The target was a DNA-binding protein from Fusobacterium, with the sequence: MNKKELAKLYSTVSQGKISQKAALEEINIFTQTLQEALCKYNSVSFINIGVFEILERKPRLVSNPSTREIMKIYPKKVVRFRASKNIIKQKSI

The starting minibinder had the sequence: SIYLKEMEEVIKESEILGEELAKKALKNPKKRKKIFKKPRMAGMMLLAYQEIYEMVKDEDEEYQKSAAKAGKESYKVLKKIAAQ

A model of the two together, with the target as the first chain:
Amino acid sequence: MNKKELAKLYSTVSQGKISQKAALEEINIFTQTLQEALCKYNSVSFINIGVFEILERKPRLVSNPSTREIMKIYPKKVVRFRASKNIIKQKSI
Amino acid sequence: SIYLKEMEEVIKESEILGEELAKKALKNPKKRKKIFKKPRMAGMMLLAYQEIYEMVKDEDEEYQKSAAKAGKESYKVLKKIAAQ
């Protein structure tokens, strides 16, 4: 579902209380917020669902067996999704 | 890379799930506030995952692999919520 389709859904389900134009504006603002959250805070949270996180691994020191030099392996980024405990509790009931 | 293809499949499956949730929401007008949450939430998570795709598409395979795994995990949770 793209932005225009999502905005149309918002308008239709609201029975016209929210226009397609107003809904699309809200979605565009939300998209900018997602970009900022991922770039600045390395996470975006969805209450009662989970969190996407961007993590850096710590550098490690390893020995080069050929030269016996200590080499620093720089961190790589990874993406993680952590499910909410509230979803797990609801399913348990 | 194979991981970008996996991410594209998660995006496609999440789009289909969002459409199914929207159809269900339109069939249940009596609980409008509640039924708004599921298709809205699926759409917003899809937008977030599409942004993650753009962040990783030109990066190393380990970053892409973890992003593909994260998308699959988020899709599993969305399916559980959709089934409620």
């Amino acid at each position: 579902m793209n932005k225009k389709e999502l905005a149309k859904l918002y308008s239709t389900v609201s029975q016209g209380k929210i226009s397609q134009k107003a809904a699309l504006e809200e979605i565009n603002i939300f998209t900018q917020t997602l970009q900022e959250a991922l770039c600045k805070y390395n996470s975006v949270s969805f209450i009662n669902i989970g969190v996407f996180e961007i993590l850096e691994r710590k550098p490690r020191l390893v020995s080069n067996p050929s030269t016996r030099e200590i080499m620093k392996i720089y961190p790589k980024k990874v993406v993680r999704f952590r499910a909410s405990k509230n979803i797990i509790k609801q399913k348990s009931i | 890379s194979i991981y970008l293809k996996e991410m594209e499949e998660v995006i496609k499956e999440s789009e289909i799930l969002g459409e199914e949730l929207a159809k269900k929401a339109l069939k249940n007008p009596k609980k409008r506030k509640k039924i708004f949450k599921k298709p809205r939430m699926a759409g917003m998570m899809l937008l977030a995952y599409q942004e993650i795709y753009e962040m990783v598409k030109d990066e190393d395979e380990e970053y892409q692999k973890s992003a593909a795994k994260a998308g699959k995990e988020s899709y599993k949770v969305l399916k559980k919520i959709a089934a409620q």

All structures and binding changes here came from computational prediction, and none was measured.

The first trial made the replacements L46S+S74N, and the variant was expected to fall far short of the starting design in binding. The binder's Leu46 had grazed the target's Met1, and its Ser74, on helix 3, had rested against the target's Phe52 and Phe81. The variant could not be placed reliably on the target, and neither replacement could be blamed alone. The start remained the working design.

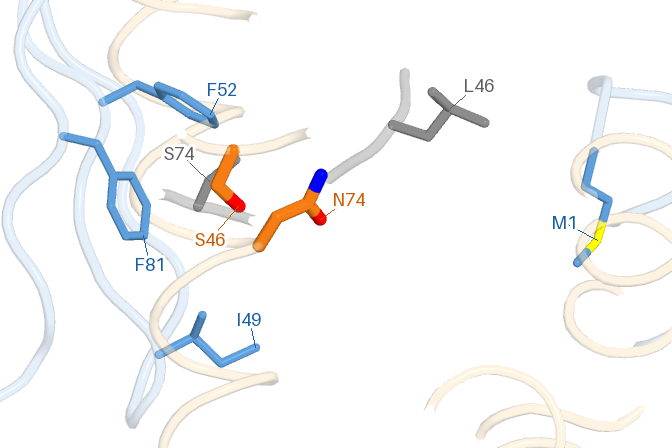
L46S+S74N is overlaid on the earlier pose near target Met1, Phe52 and Phe81, with old side chains gray, new ones orange and target residues blue. These views use one predicted model apiece and draw its polar contacts as dashes; a bond that most other predictions lack is treated as absent in the text.

E19K, on helix 1, left the predicted interaction essentially alone. The binder's Glu19 had sat near the target's Glu5, another negative charge, whereas lysine lay against the target's Met1. Removing that repulsion apparently counted for little by itself, and the replacement was not kept.

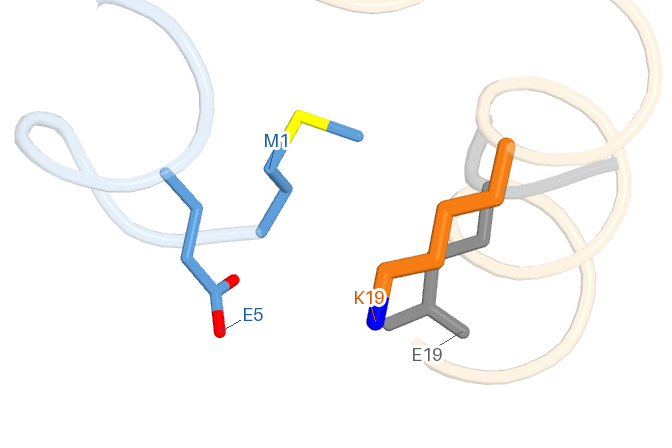
E19K is shown with target Met1 and Glu5.

With L47Y, predicted binding went down sharply. The binder's Leu47, on helix 2, had lightly touched the target's Lys3, Leu6, Ile27, Thr31 and Leu34, and the variant had no dependable bound arrangement. This largely nonpolar hollow probably could not accommodate a bulky ring with a hydroxyl.

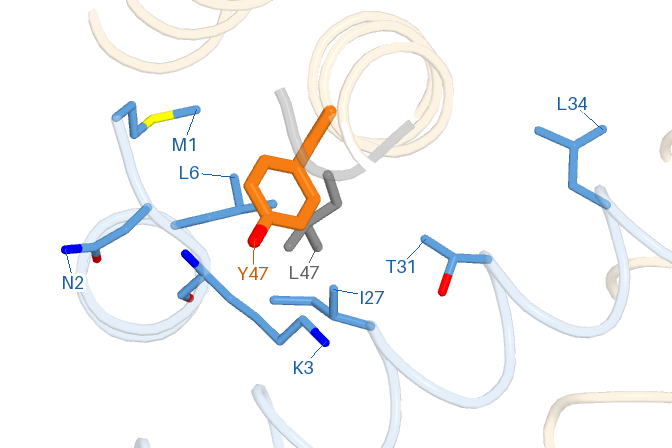
L47Y is shown among target Lys3, Leu6, Ile27, Thr31 and Leu34.

For Y63A, computed affinity fell far below that of the working design. The binder's Tyr63, on helix 3, had lain across Lys77, Val78 and Val79 of a target strand. With alanine the binder's placement became uncertain, plausibly because a methyl group could not cover the surface that the ring had.

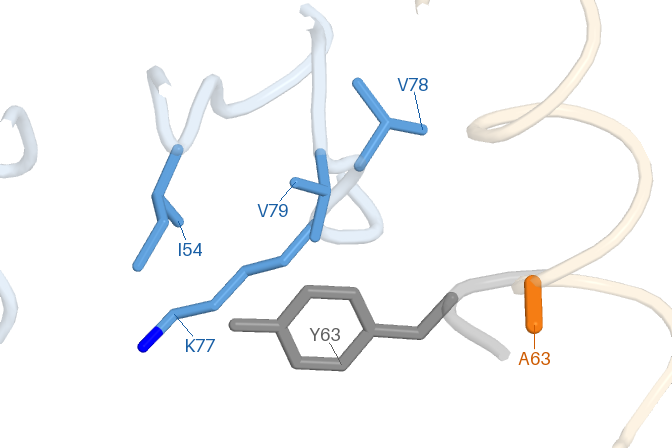
Y63A is overlaid on the earlier pose beside target Lys77, Val78 and Val79.

Given A22I, the variant was expected to bind far less well than the working design. The binder's Ala22, on helix 1, had nestled against the target's Leu9, and no convincing complex emerged with isoleucine. The gap there seemed too narrow for a large branched side chain.

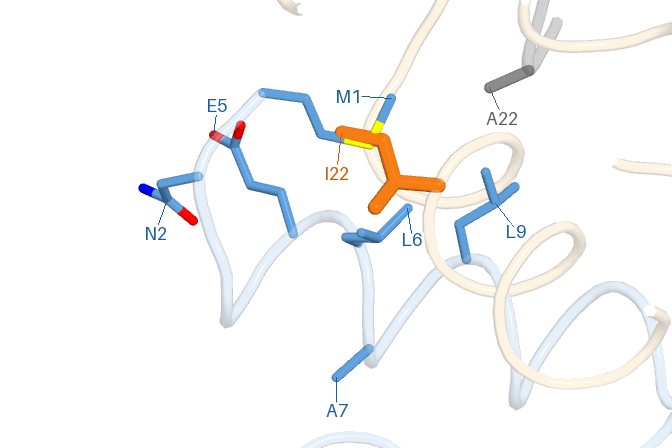
A22I is overlaid on the earlier pose near target Leu6 and Leu9.

E19W+F36L+S74R greatly weakened the modelled interaction. Beforehand, the binder's Glu19 had been near target Glu5, its Phe36 against target Tyr10, Val13 and Ser14, and its Ser74 against target Phe52 and Phe81. No trustworthy structure showed the new contacts. A long, charged arginine beside those rings was one possible cause, but the trial did not isolate it.

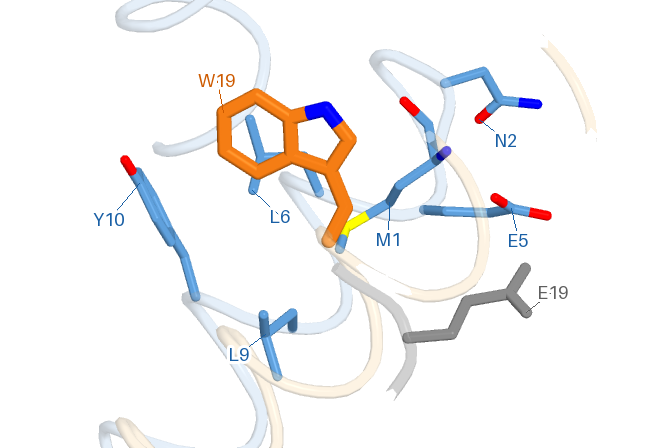
E19W is overlaid on the earlier pose near target Met1, Glu5 and Leu9.

With F36K, predicted binding stayed about where it was. The binder's Phe36, on helix 2, had covered the target's Tyr10, Val13 and Ser14, while lysine only brushed the target's Val13 and Gln15. The contacts did not explain why losing the ring cost so little. The working design kept phenylalanine.

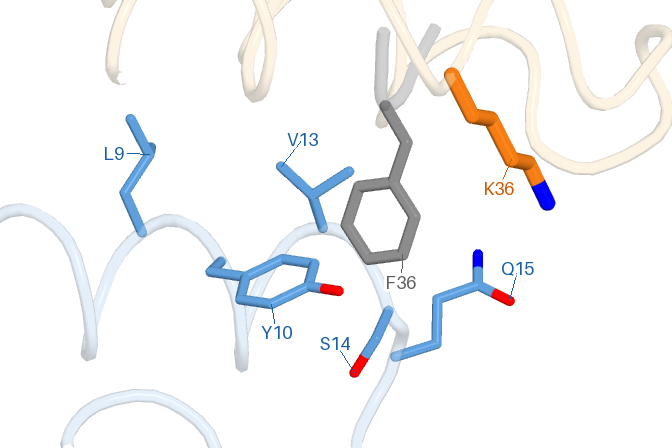
F36K is shown with target Tyr10, Val13, Ser14 and Gln15.

For E19M+A22V+L47E, computed affinity fell steeply. The binder's Met19 reached target Met1 and its Val22 still met target Leu9, but its Glu47 lost leucine's light contact with target Leu6 and Ile27. The whole binder shifted, and its Ile81 left the target's Ile87. Putting a charge in a greasy hollow was a likely cost, though crowding by valine could also have contributed.

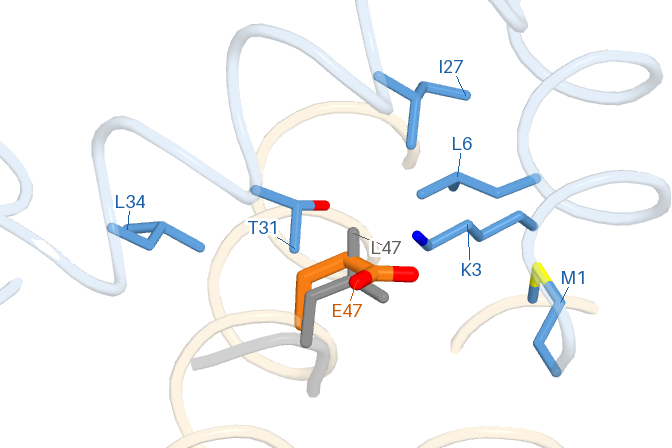
L47E is shown among target Lys3, Leu6, Ile27, Thr31 and Leu34.

Given E51F+I81Y, the variant was expected to trail the working design by a wide margin. The binder's Glu51 had leaned on the target's Gln35 and Leu38, and its Ile81 on the target's Ile49 and Ile87. The prediction settled on no reliable complex, and either new ring might have been too bulky.

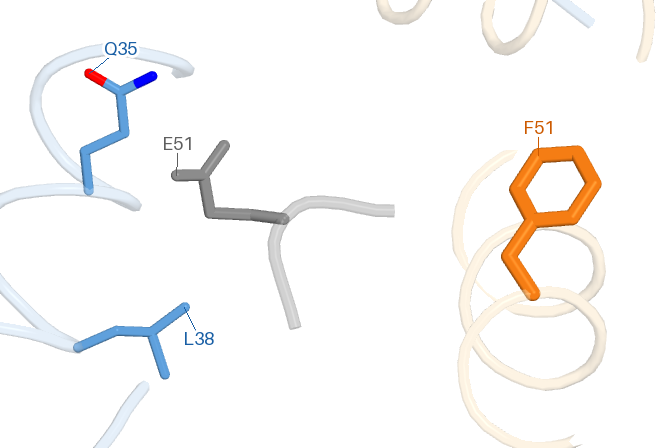
E51F is overlaid on the earlier pose beside target Gln35 and Leu38.

E19K+P39I strengthened the predicted interaction, and both replacements entered the working design. The binder's Lys19 again exchanged the repulsion from target Glu5 for contact with target Met1. On helix 2, its Pro39 had touched target Leu9, whereas Ile39 lay against target Tyr10 and Val13. The binder's Phe36 also gained target Ile18, and its Met44 gained target Phe46. Since E19K alone had changed little, P39I probably drove the gain, perhaps by offering more nonpolar surface and suiting a helix better than proline.

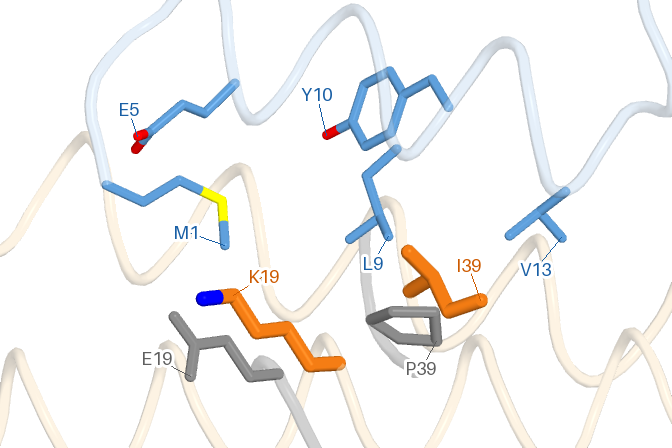
E19K+P39I is shown with target Met1, Glu5, Leu9, Tyr10 and Val13.

With M45Q+S74L+K80Y, modelled binding went down a long way. The binder's Met45 had touched the target's Phe46, Ile49 and Phe81, and glutamine lost the last of these. Its Leu74 kept serine's partners, while its Tyr80, unlike lysine, reached target Ile87, Gln90 and Lys91, hydrogen bonding to Gln90. Elsewhere, the binder's Gln84 lost its own bond to that glutamine, and its Ile52 left target Leu38. A polar amide in a hydrophobic patch or crowding at position 74 may have outweighed the added contacts.

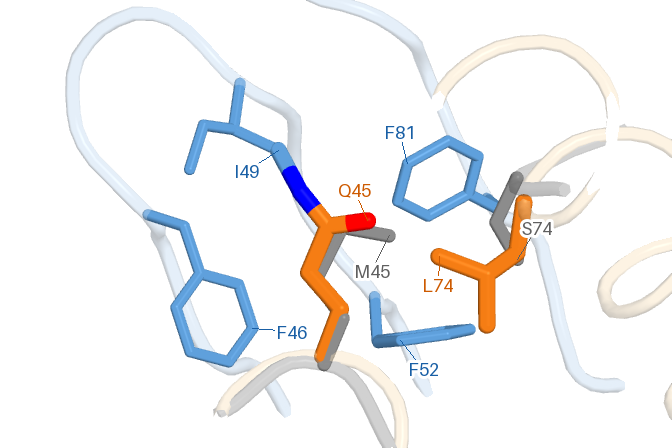
M45Q+S74L is shown with target Phe46, Ile49, Phe52 and Phe81.

For G18I, predicted affinity rose, and the replacement was carried forward. The binder's Gly18 had scarcely reached the target's Leu9, whereas isoleucine sat against it, probably filling a gap and perhaps steadying helix 1. The binder's Ile52 and Gln84 again lost target Leu38 and Gln90, respectively, which suggested that those contacts were dispensable.

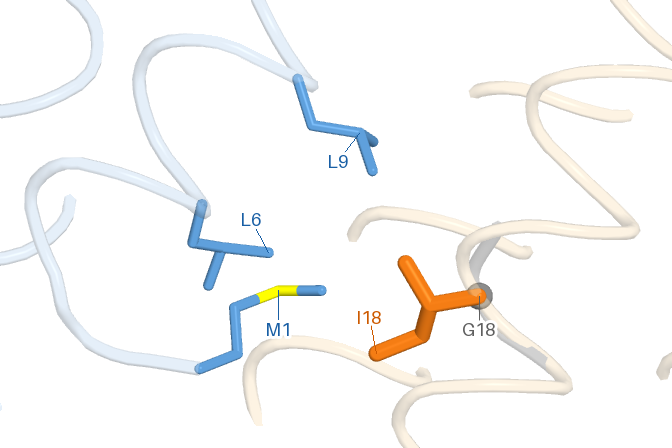
G18I is shown with target Met1, Leu6 and Leu9.

Given R32I+M45W+S66M, the variant was expected to fall far short of the working design. The binder's Ile32 and Met66 kept their neighbours but lost hydrogen bonds, to target Gln15 and the backbone of target Val79, respectively. Its Trp45 touched target Phe52 in place of Phe46, Ile49 and Phe81. Either the missing bonds or a poorly fitting tryptophan could have accounted for the drop.

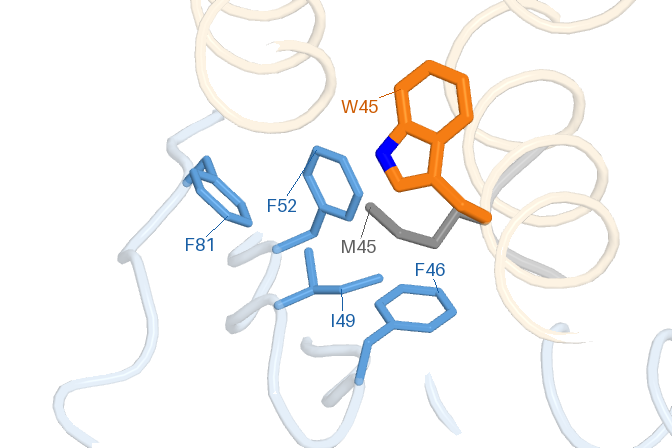
M45W is shown with target Phe46, Ile49, Phe52 and Phe81.

I52Y weakened the computed interaction. The binder's Ile52, on helix 2, had touched the target's Phe52 and Val79, and tyrosine added target Leu38 and Ile54. However, the binder's Glu51 and Met55 both lost target Leu38, with Glu51 gaining target Leu34. The larger ring seemed to win its contacts by displacing its neighbours.

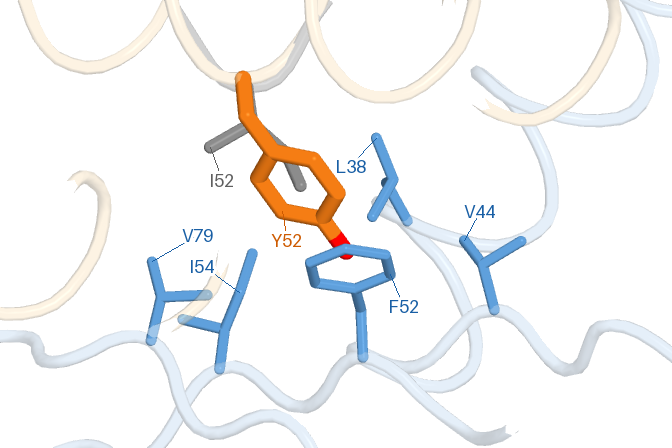
I52Y is shown with target Leu38, Phe52, Ile54 and Val79.

With Y63F+Q84E, predicted binding more or less stayed put, and neither replacement was kept. The binder's Phe63 held tyrosine's contacts with target Lys77, Val78 and Val79 and added target Ile54, while its terminal Glu84 lost glutamine's contact with target Lys91. Taken with Y63A, this suggested that the ring mattered more than the hydroxyl.

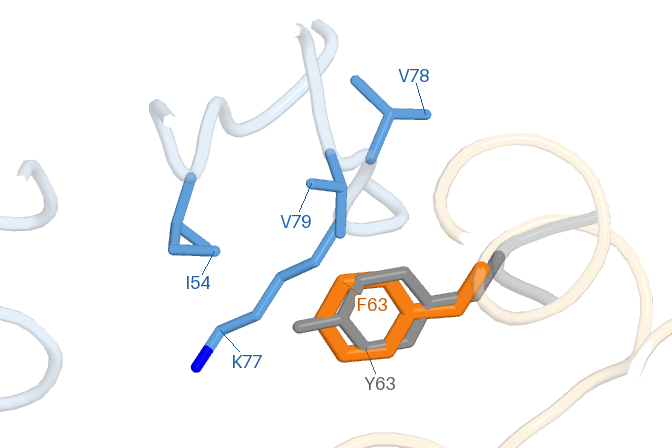
Y63F is shown with target Ile54, Lys77, Val78 and Val79.

For R40K, modelled affinity stayed roughly level, and the working design kept arginine. On helix 2, the binder's Arg40 had rested on target Tyr10 and formed a salt bridge with target Glu26. Lysine retained only the first contact, so the bridge apparently added little.

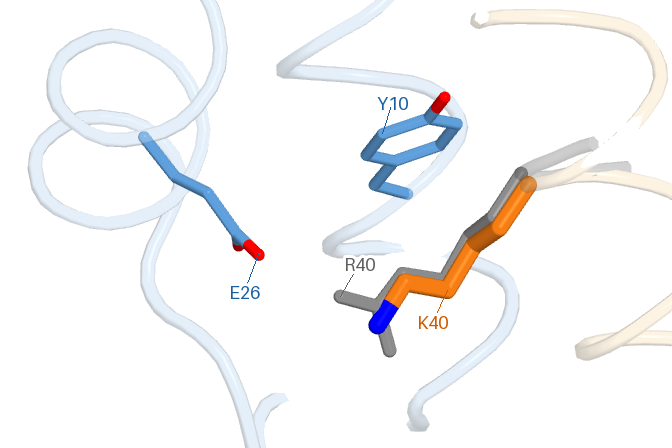
R40K is shown with target Tyr10 and Glu26.

Given G71L+E73L+S74A, the variant was expected to surpass the working design, and it was adopted. These helix 3 positions kept their target partners: Leu71 skimmed Phe52, Leu73 lay on Phe81, and Ala74 met both rings. Some contacts elsewhere disappeared, including that of binder Ala70 with target Phe81, so contacts alone did not explain the gain. Nonpolar, helix-favoring residues may have suited this aromatic surface better, but no single replacement could be credited.

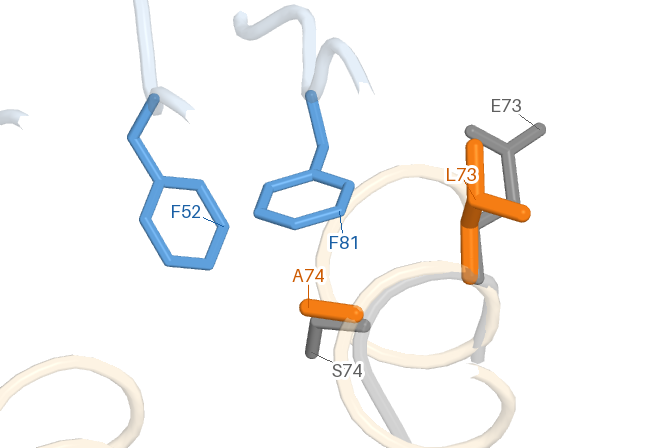
E73L+S74A is shown with target Phe52 and Phe81.

The best design overall carried G18I+E19K+P39I+G71L+E73L+S74A and was predicted to bind far better than the start, with a confidently modelled interface. Its sequence was: SIYLKEMEEVIKESEILIKELAKKALKNPKKRKKIFKKIRMAGMMLLAYQEIYEMVKDEDEEYQKSAAKALKLAYKVLKKIAAQ

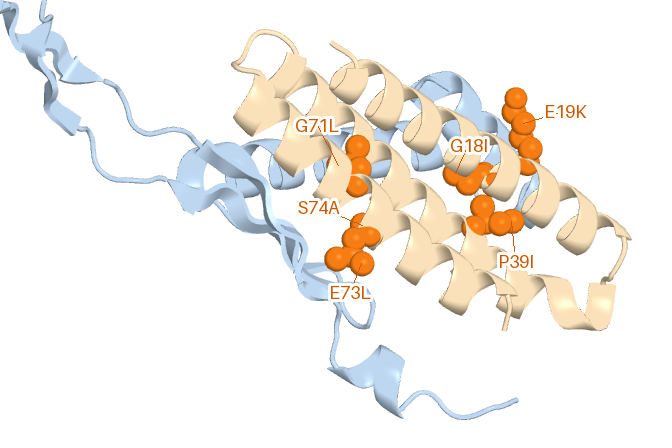
The whole final complex is shown with the target pale blue, the binder pale orange and the side chains that differ from the start as orange spheres.

For this target, the predictions favored a closely fitted, mostly nonpolar face. Against the target helix bearing Leu9, Tyr10 and Val13, they favored isoleucine at binder positions 18 and 39 and a small alanine at 22. Along helix 2, the best design kept Met45 on the target's Phe46 and Ile49, Leu47 among its Leu6, Ile27 and Phe30, and Ile52 on its Phe52. On helix 3, the predictions favored an aromatic ring at 63 over the target strand and, as a group, Leu71, Leu73 and Ala74 by the target's Phe52 and Phe81. Binder positions 19, 36 and 40 each tolerated lysine.

The clearest things to avoid were extra bulk at binder positions 22, 47 and 52 and loss of the ring at 63. Less certainly, because the replacements came in groups, the predictions disfavored a charge at 47, glutamine or tryptophan at 45, anything larger than serine at 74, rings at 51 and 81, and loss of the hydrogen bonds from the binder's Arg32 and Ser66.